# A minibinder against an SH3 domain-containing protein

The starting design is a helical minibinder of 93 residues, modelled against an SH3 domain-containing protein from Amycolatopsis antarctica. All structures and outcomes here come from computation, and none has been measured.

Target sequence: MGIGVATAATLLTMSAPAGAQTSDVQPADVHAADTLLYAGPNGASIRETASSKGKLVEHVSAGTGIRVQCRTTSSAGNYWYRIYSLPKNTYVYSGNMTSAPGIPSC

Starting design: SSLSEKELKGITVEVGGKTVPLVDLAKIALDDIAKNLPELKAKVEKLKSEEGLAELIEKFQPRKAQIKKNNPNIDVDEFKDFEVGFAMNILRQ

The two are predicted to dock like this:
């Protein structure tokens, strides 16, 4: 089960009609860029740089959902997607992922 | 009955303007896995045997044409990334 898969169901977590939680204003604009893509039939390698020589951080199974921020280009001219992660962002080769229109350049 | 390493070096792929033995890329892919996912190190060492590499290459090589067709600008390192994925499917089972 992918961690980001459940965000579309946030409406199910409404606890009470008294929604006057005044403690925080959520900055709705900060999350507009991420796009949910899915790992292809061989899964996908998550790396520290936009290069297959970058250190392998993890490998996710086929069908795993990954939220991508933007795309960048390897030295070969092929697209890699940047993934938000801490302490620093990671990358996945676009050839191992589904695609979507409107993914911005990093 | 299995191919020797010398025979395996004759099974190649053309990527990035170079002709590269699939077995050479497979060894790099397996080392990448063992280095970063140490719980798989023993399984990687078993798969790096002459018999293991022969089976891996014989099962992987039919995929090379489709990979190149779907990724026309793929370089050697990006092609190796598909071998990492294929090897992971084997090592997880």
């Amino acid at each position: 089960m992918g961690i980001g898969v459940a965000t579309a169901a946030t409406l199910l977590t409404m606890s009470a009609p008294a929604g006057a939680q005044t403690s925080d204003v959520q900055p709705a604009d900060v999350h507009a860029a991420d796009t949910l893509l899915y790992a292809g039939p061989n899964g996908a390698s998550i790396r520290e740089t936009a290069s297959s020589k970058g250190k392998l951080v993890e490998h996710v199974s086929a069908g795993t959902g990954i939220r991508v921020q933007c795309r960048t280009t390897s030295s070969a001219g092929n697209y890699w997607y940047r993934i938000y992660s801490l302490p620093k962002n990671t990358y996945v080769y676009s050839g191992n992922m589904t695609s979507a229109p409107g993914i911005p350049s990093c | 009955s299995s191919l020797s390493e010398k025979e395996l070096k004759g099974i190649t792929v053309e990527v990035g303007g170079k002709t590269v033995p699939l077995v050479d890329l497979a060894k790099i892919a397996l080392d990448d896995i063992a280095k970063n996912l140490p719980e798989l190190k023993a399984k990687v060492e078993k798969l790096k045997s002459e018999e293991g590499l022969a089976e891996l290459i014989e099962k992987f090589q039919p995929r090379k044409a489709q990979i190149k067709k779907n990724n026309p600008n793929i370089d050697v390192d990006e092609f190796k990334d598909f071998e990492v994925g294929f090897a992971m499917n084997i090592l997880r089972q």

The binder lays helix 5, from D77 to R92, across the target's strands and loops, meeting R47, H59, W80 and Y93 among others. The loop before that helix reaches the target's A76, N78 and Y93, while helix 2 meets its R47 and L56. Each variant makes one substitution in the reference, meaning the best design so far, and is compared with it.

## Helices 2 and 5 against the target's strands

D32→V, in binder helix 2, comes out far behind in the prediction. The aspartate forms a salt bridge with the target's R47, whereas the valine variant has no reliable placement on the target. Valine is uncharged and cannot hydrogen-bond through its side chain, so losing the pairing with arginine is a likely cause.

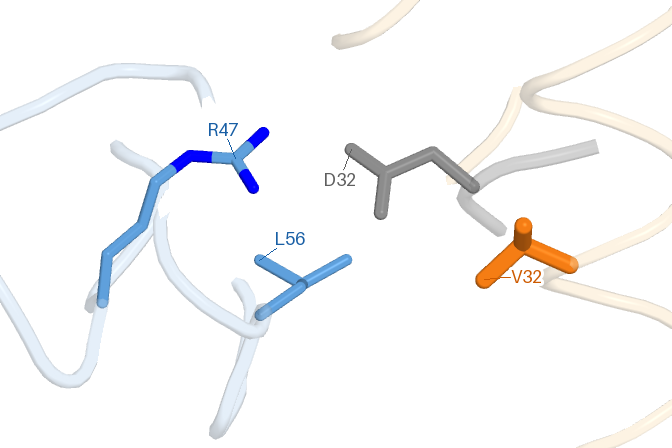
D32→V overlaid on the reference pose near R47 and L56, with the old side chain gray, the new one orange and target residues blue. Throughout, dashed lines are the polar contacts of just the one model drawn; only those that persist from model to model count as bonds in the text.

With M88→Y in helix 5, the variant falls far behind in the prediction. The binder's methionine rests against the target's H59, but with tyrosine the binding position becomes uncertain. A rigid ring may be unable to fit where a slender, flexible chain does.

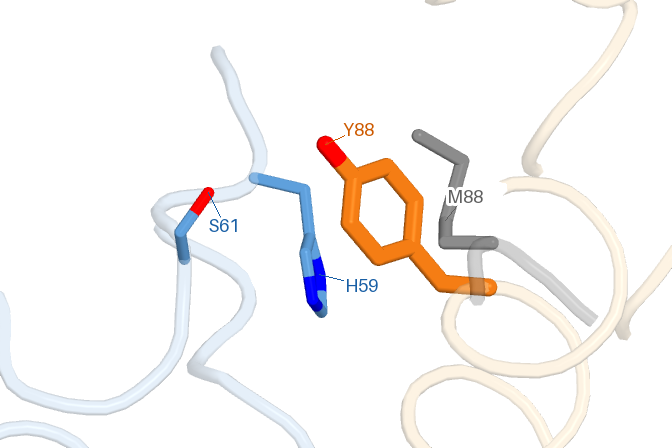
M88→Y beside the target's H59 and S61.

The prediction puts E78→Q, also in helix 5, far behind. The binder's glutamate hydrogen-bonds to the target's S74, N78 and W80 and packs against its N78 and Y93; with glutamine, no dependable complex emerges. Glutamine is nearly the same size, but it is neutral and replaces an accepting oxygen with a donating NH2 group. This suggests that the site needs the chemistry of a carboxylate.

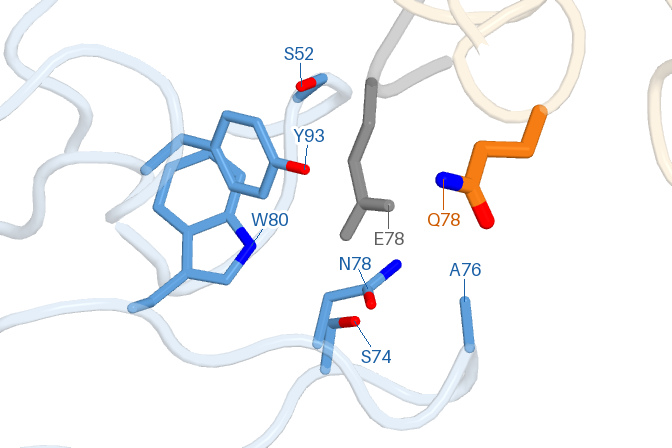
E78→Q overlaid on the reference pose among the target's S74, N78, W80 and Y93.

E78→H comes out far behind in the prediction as well. The glutamate's hydrogen-bond network gives way to a model with no settled docking. Histidine is polar, but its ring has neither the negative charge nor the shape that probably lets glutamate gather these donors around it.

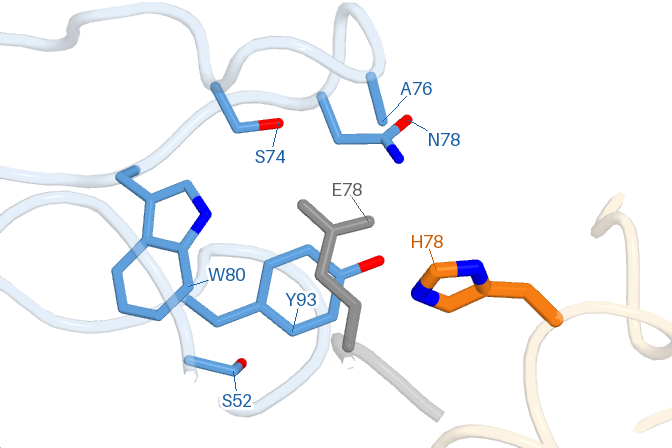
E78→H overlaid on the reference pose, with the target's S74, N78, W80 and Y93.

Back in helix 2, D32→L leaves the variant far behind in the prediction. Leucine branches at the same atom as aspartate, yet it cannot form the salt bridge to the target's R47, and the binder's placement is again doubtful. A similar outline apparently does not make up for the missing charge.

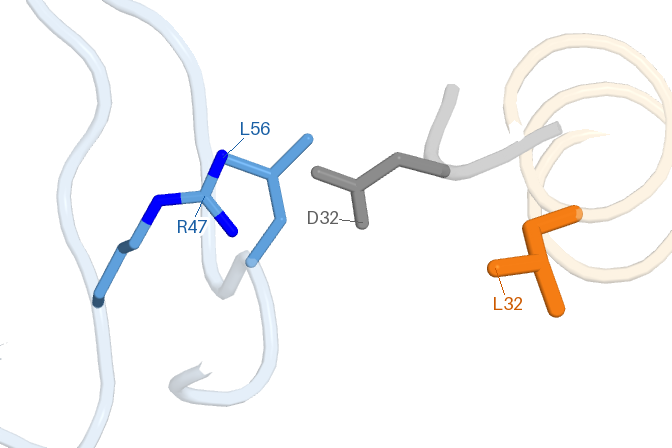
D32→L overlaid on the reference pose near the target's R47 and L56.

## The loop before helix 5 and the helix's first turn

N73→Q, in the binder's loop, comes out behind in the prediction. The asparagine hydrogen-bonds through its backbone to the target's N78, while glutamine only grazes that residue and the binder shifts position. Since the original bond uses the backbone, the effect is probably indirect: asparagine may support a loop shape that the longer glutamine holds less well.

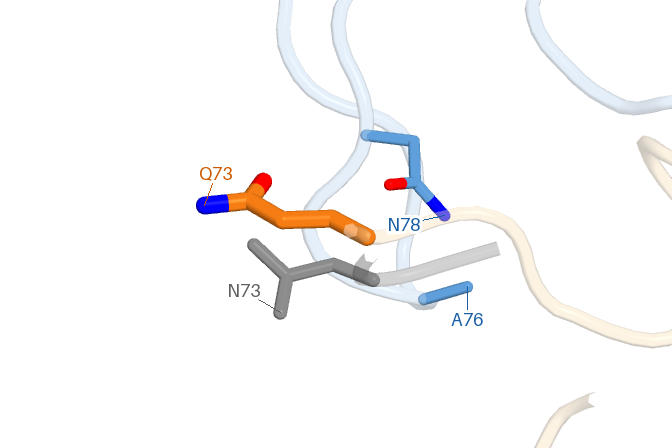
N73→Q next to the target's A76 and N78.

K80→R, in helix 5, comes out ahead in the prediction and becomes the reference. The binder's lysine hydrogen-bonds to the backbone of the target's S52, but also sits near the like charge of the target's R47. Arginine only brushes S52, and the close approach to R47 is gone. Both side chains are positive, so any relief from repulsion probably comes from where the charge sits.

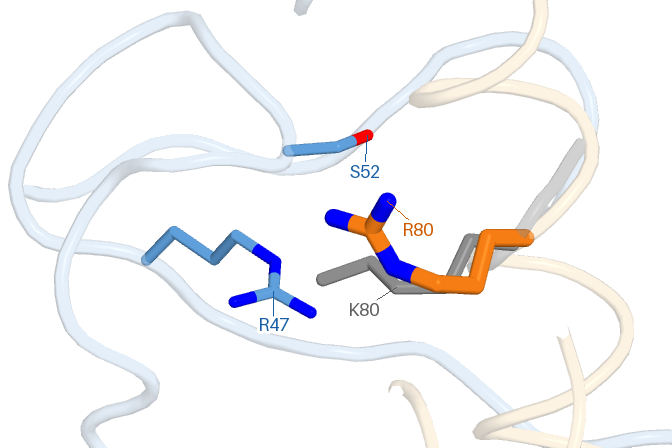
K80→R near the target's R47 and S52.

## The outer helices and the target's N42

A42→E, in binder helix 3, comes out level in the prediction, so the reference keeps alanine. Neither side chain makes lasting contact with the target, and the added charge seems to have nothing there to act on.

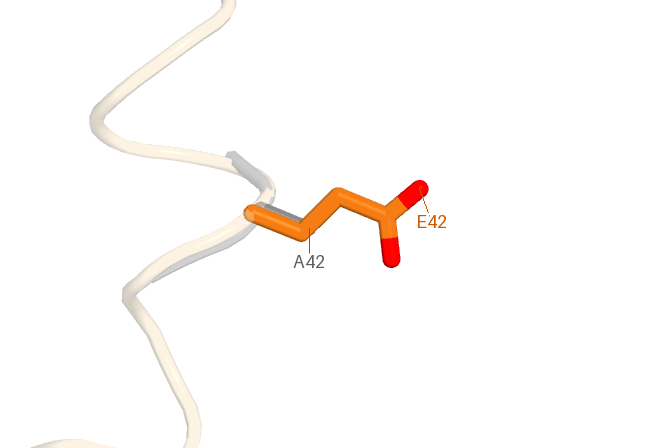
A42→E, with no target residue close enough to draw.

For R63→Y in helix 4, the prediction lands far behind. The binder's arginine makes only glancing contact with the target's N42, yet the tyrosine variant cannot be placed with confidence. So faint a contact does not explain the result; an effect on the binder's own structure is one possibility.

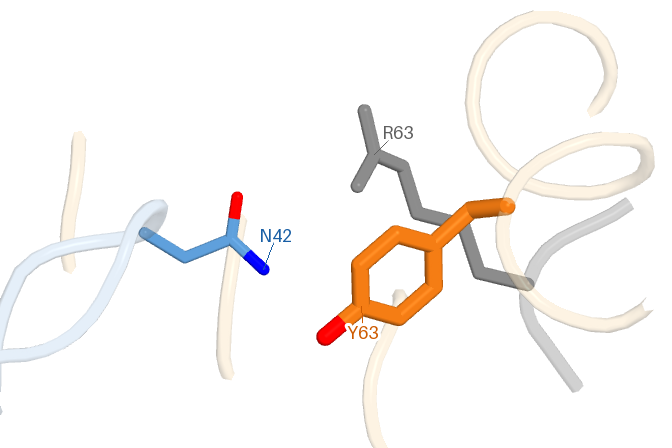
R63→Y overlaid on the reference pose beside the target's N42.

K6→S, in helix 1, is neither ahead nor behind in the prediction and is not kept. The binder's lysine has no steady partner on the target, and neither does serine, which fits a position outside the interface.

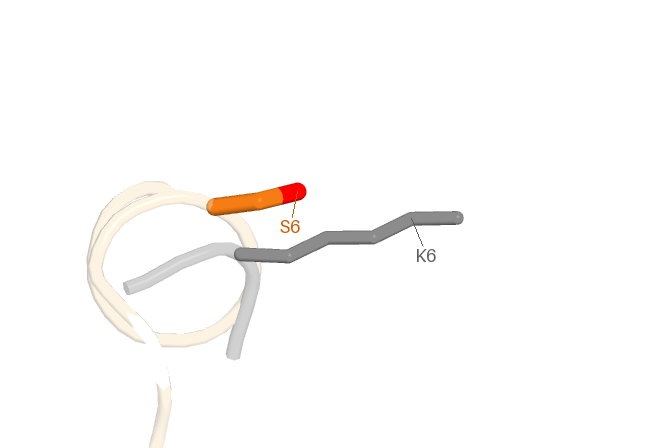
K6→S, with no target residue within drawing range.

The prediction has F86→L, in helix 5, about even with the reference, which retains phenylalanine. Both binder side chains just skim the target's N42, so the aromatic ring appears to offer little that a smaller hydrophobic group cannot.

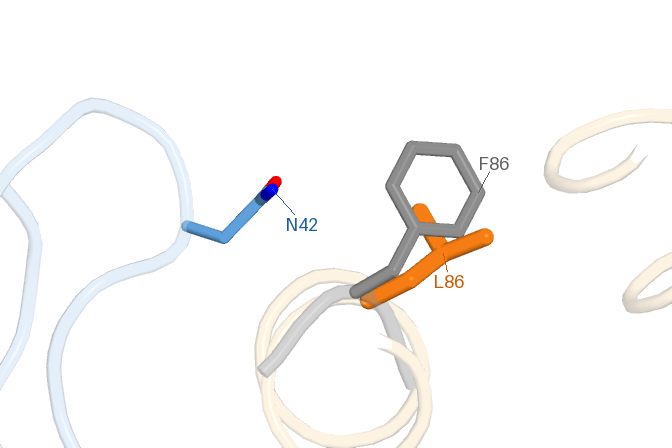
F86→L beside the target's N42.

## Around the target's Y93 and L56

F82→M, in helix 5, comes out far ahead in the prediction, and the reference now carries both R80 and M82. Like phenylalanine, methionine packs against the target's Y93, G95 and N96, so the differences appear among its neighbours. The binder's I74 now packs on the target's Y93 and its E78 on the target's W80. The binder's R80 also gains a hydrogen bond to the target's S52, while its N89 loses one to the backbone of the target's P41. A flexible chain in place of a rigid ring may let this whole region settle more closely.

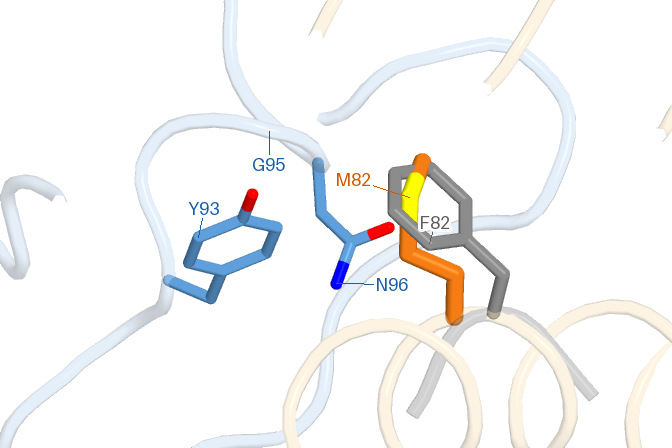
F82→M against the target's Y93, G95 and N96.

With L37→F, in the loop after helix 2, the variant stays level in the prediction and is set aside. Leucine packs on the target's L56, and phenylalanine extends that contact to the target's E58. Meanwhile the binder's R92 loses a hydrogen bond to the target's H59, so the gain and the loss may cancel.

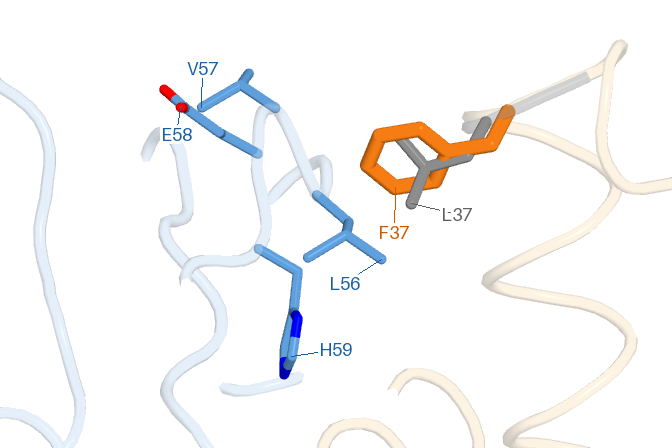
L37→F beside the target's L56, V57, E58 and H59.

D32→W drops far behind in the prediction. The binder's salt bridge to the target's R47 is lost, and no trustworthy binding arrangement replaces it. Tryptophan can stack against arginine in other settings, but here it fares like valine and leucine. Their very different sizes point to the shared lack of an acidic group as the likely cause.

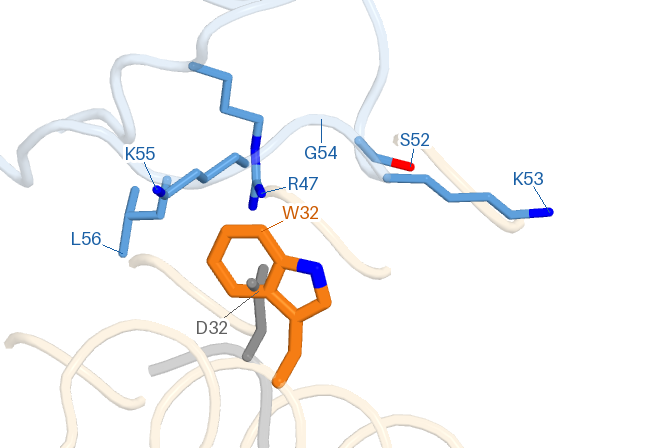
D32→W near the target's R47, L56 and the loop from S52 to K55.

N71→W, in the loop before helix 5, comes out roughly tied in the prediction and is not carried forward. The asparagine's hydrogen bond to the target's Y93 is exchanged for tryptophan packing on the target's G95. The binder's D77 gains packing and a hydrogen bond with the target's S51, plus a bond to the backbone of S52. Against that, the binder loses I74's packing on Y93, F86's packing on N42 and R92's hydrogen bond to H59. The contacts are rearranged with no apparent net benefit.

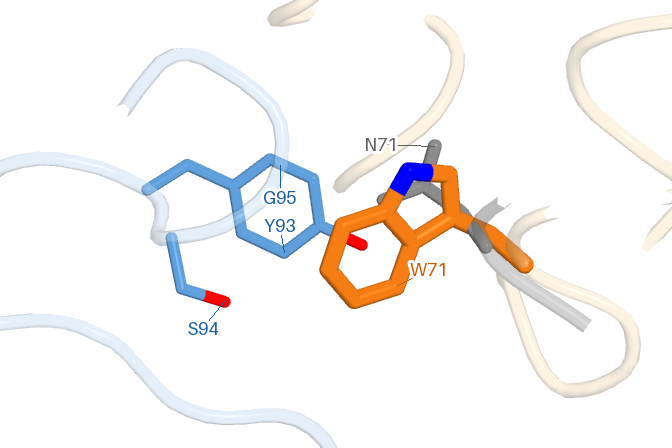
N71→W near the target's Y93, S94 and G95.

## Helix 2 and the site at the target's W80

Reversing a charge with K27→D in helix 2 leaves the prediction about level, and lysine stays. Neither residue holds a contact with the target, so charge seems to matter little at this binder position.

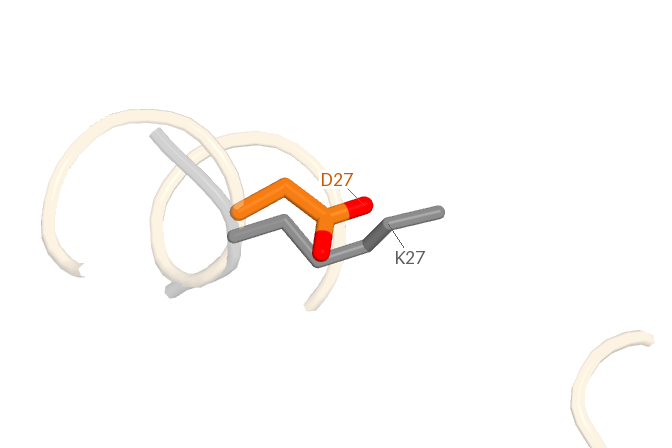
K27→D, with no target residue near enough to show.

E78→D comes out behind in the prediction. Aspartate keeps the binder's hydrogen bonds to the target's N78 and W80 and its packing on W80 and Y93. It loses the bond to the target's S74 and the packing on N78, although the binder's D81 picks up contact with the target's S52. The setback is milder than with glutamine or histidine, suggesting that the carboxylate preserves the pose and glutamate's extra length completes the network.

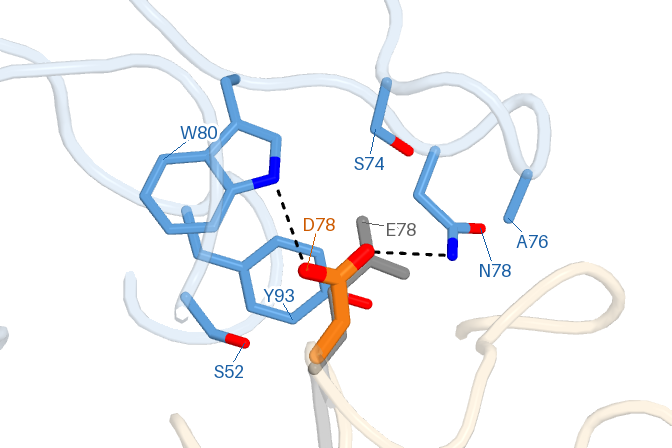
E78→D among the target's S74, N78, W80 and Y93.

## What the target wants from a binder

The best design combines K80→R and F82→M. It comes out far ahead of the starting design in the prediction, with a confidently modelled interface.

Final design: SSLSEKELKGITVEVGGKTVPLVDLAKIALDDIAKNLPELKAKVEKLKSEEGLAELIEKFQPRKAQIKKNNPNIDVDEFRDMEVGFAMNILRQ

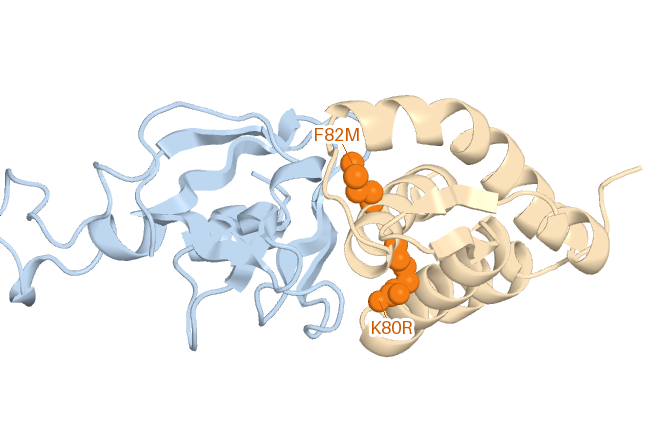
The final complex, with the target pale blue, the binder pale orange and the substituted side chains R80 and M82 as orange spheres.

The predictions favor acidic anchors on the binder: aspartate at 32, paired with the target's R47, and glutamate at 78, long enough to reach the target's S74 as well as N78 and W80. The binder's D77 and D81 add salt bridges to the target's K53 and R47, though neither was varied.

For packing, the predictions prefer flexible methionine to the aromatic residues tried, both at binder position 82, over the target's Y93, G95 and N96, and at 88, against its H59. They also favor arginine over lysine at binder position 80 and asparagine over glutamine at 73. The substitutions tried at binder positions 6, 27, 37, 42, 71 and 86 make little predicted difference.

The predictions argue against hydrophobic residues at binder position 32, a neutral or shorter side chain at 78, and tyrosine at 88 or 63, the last despite that position's slight contact with the target.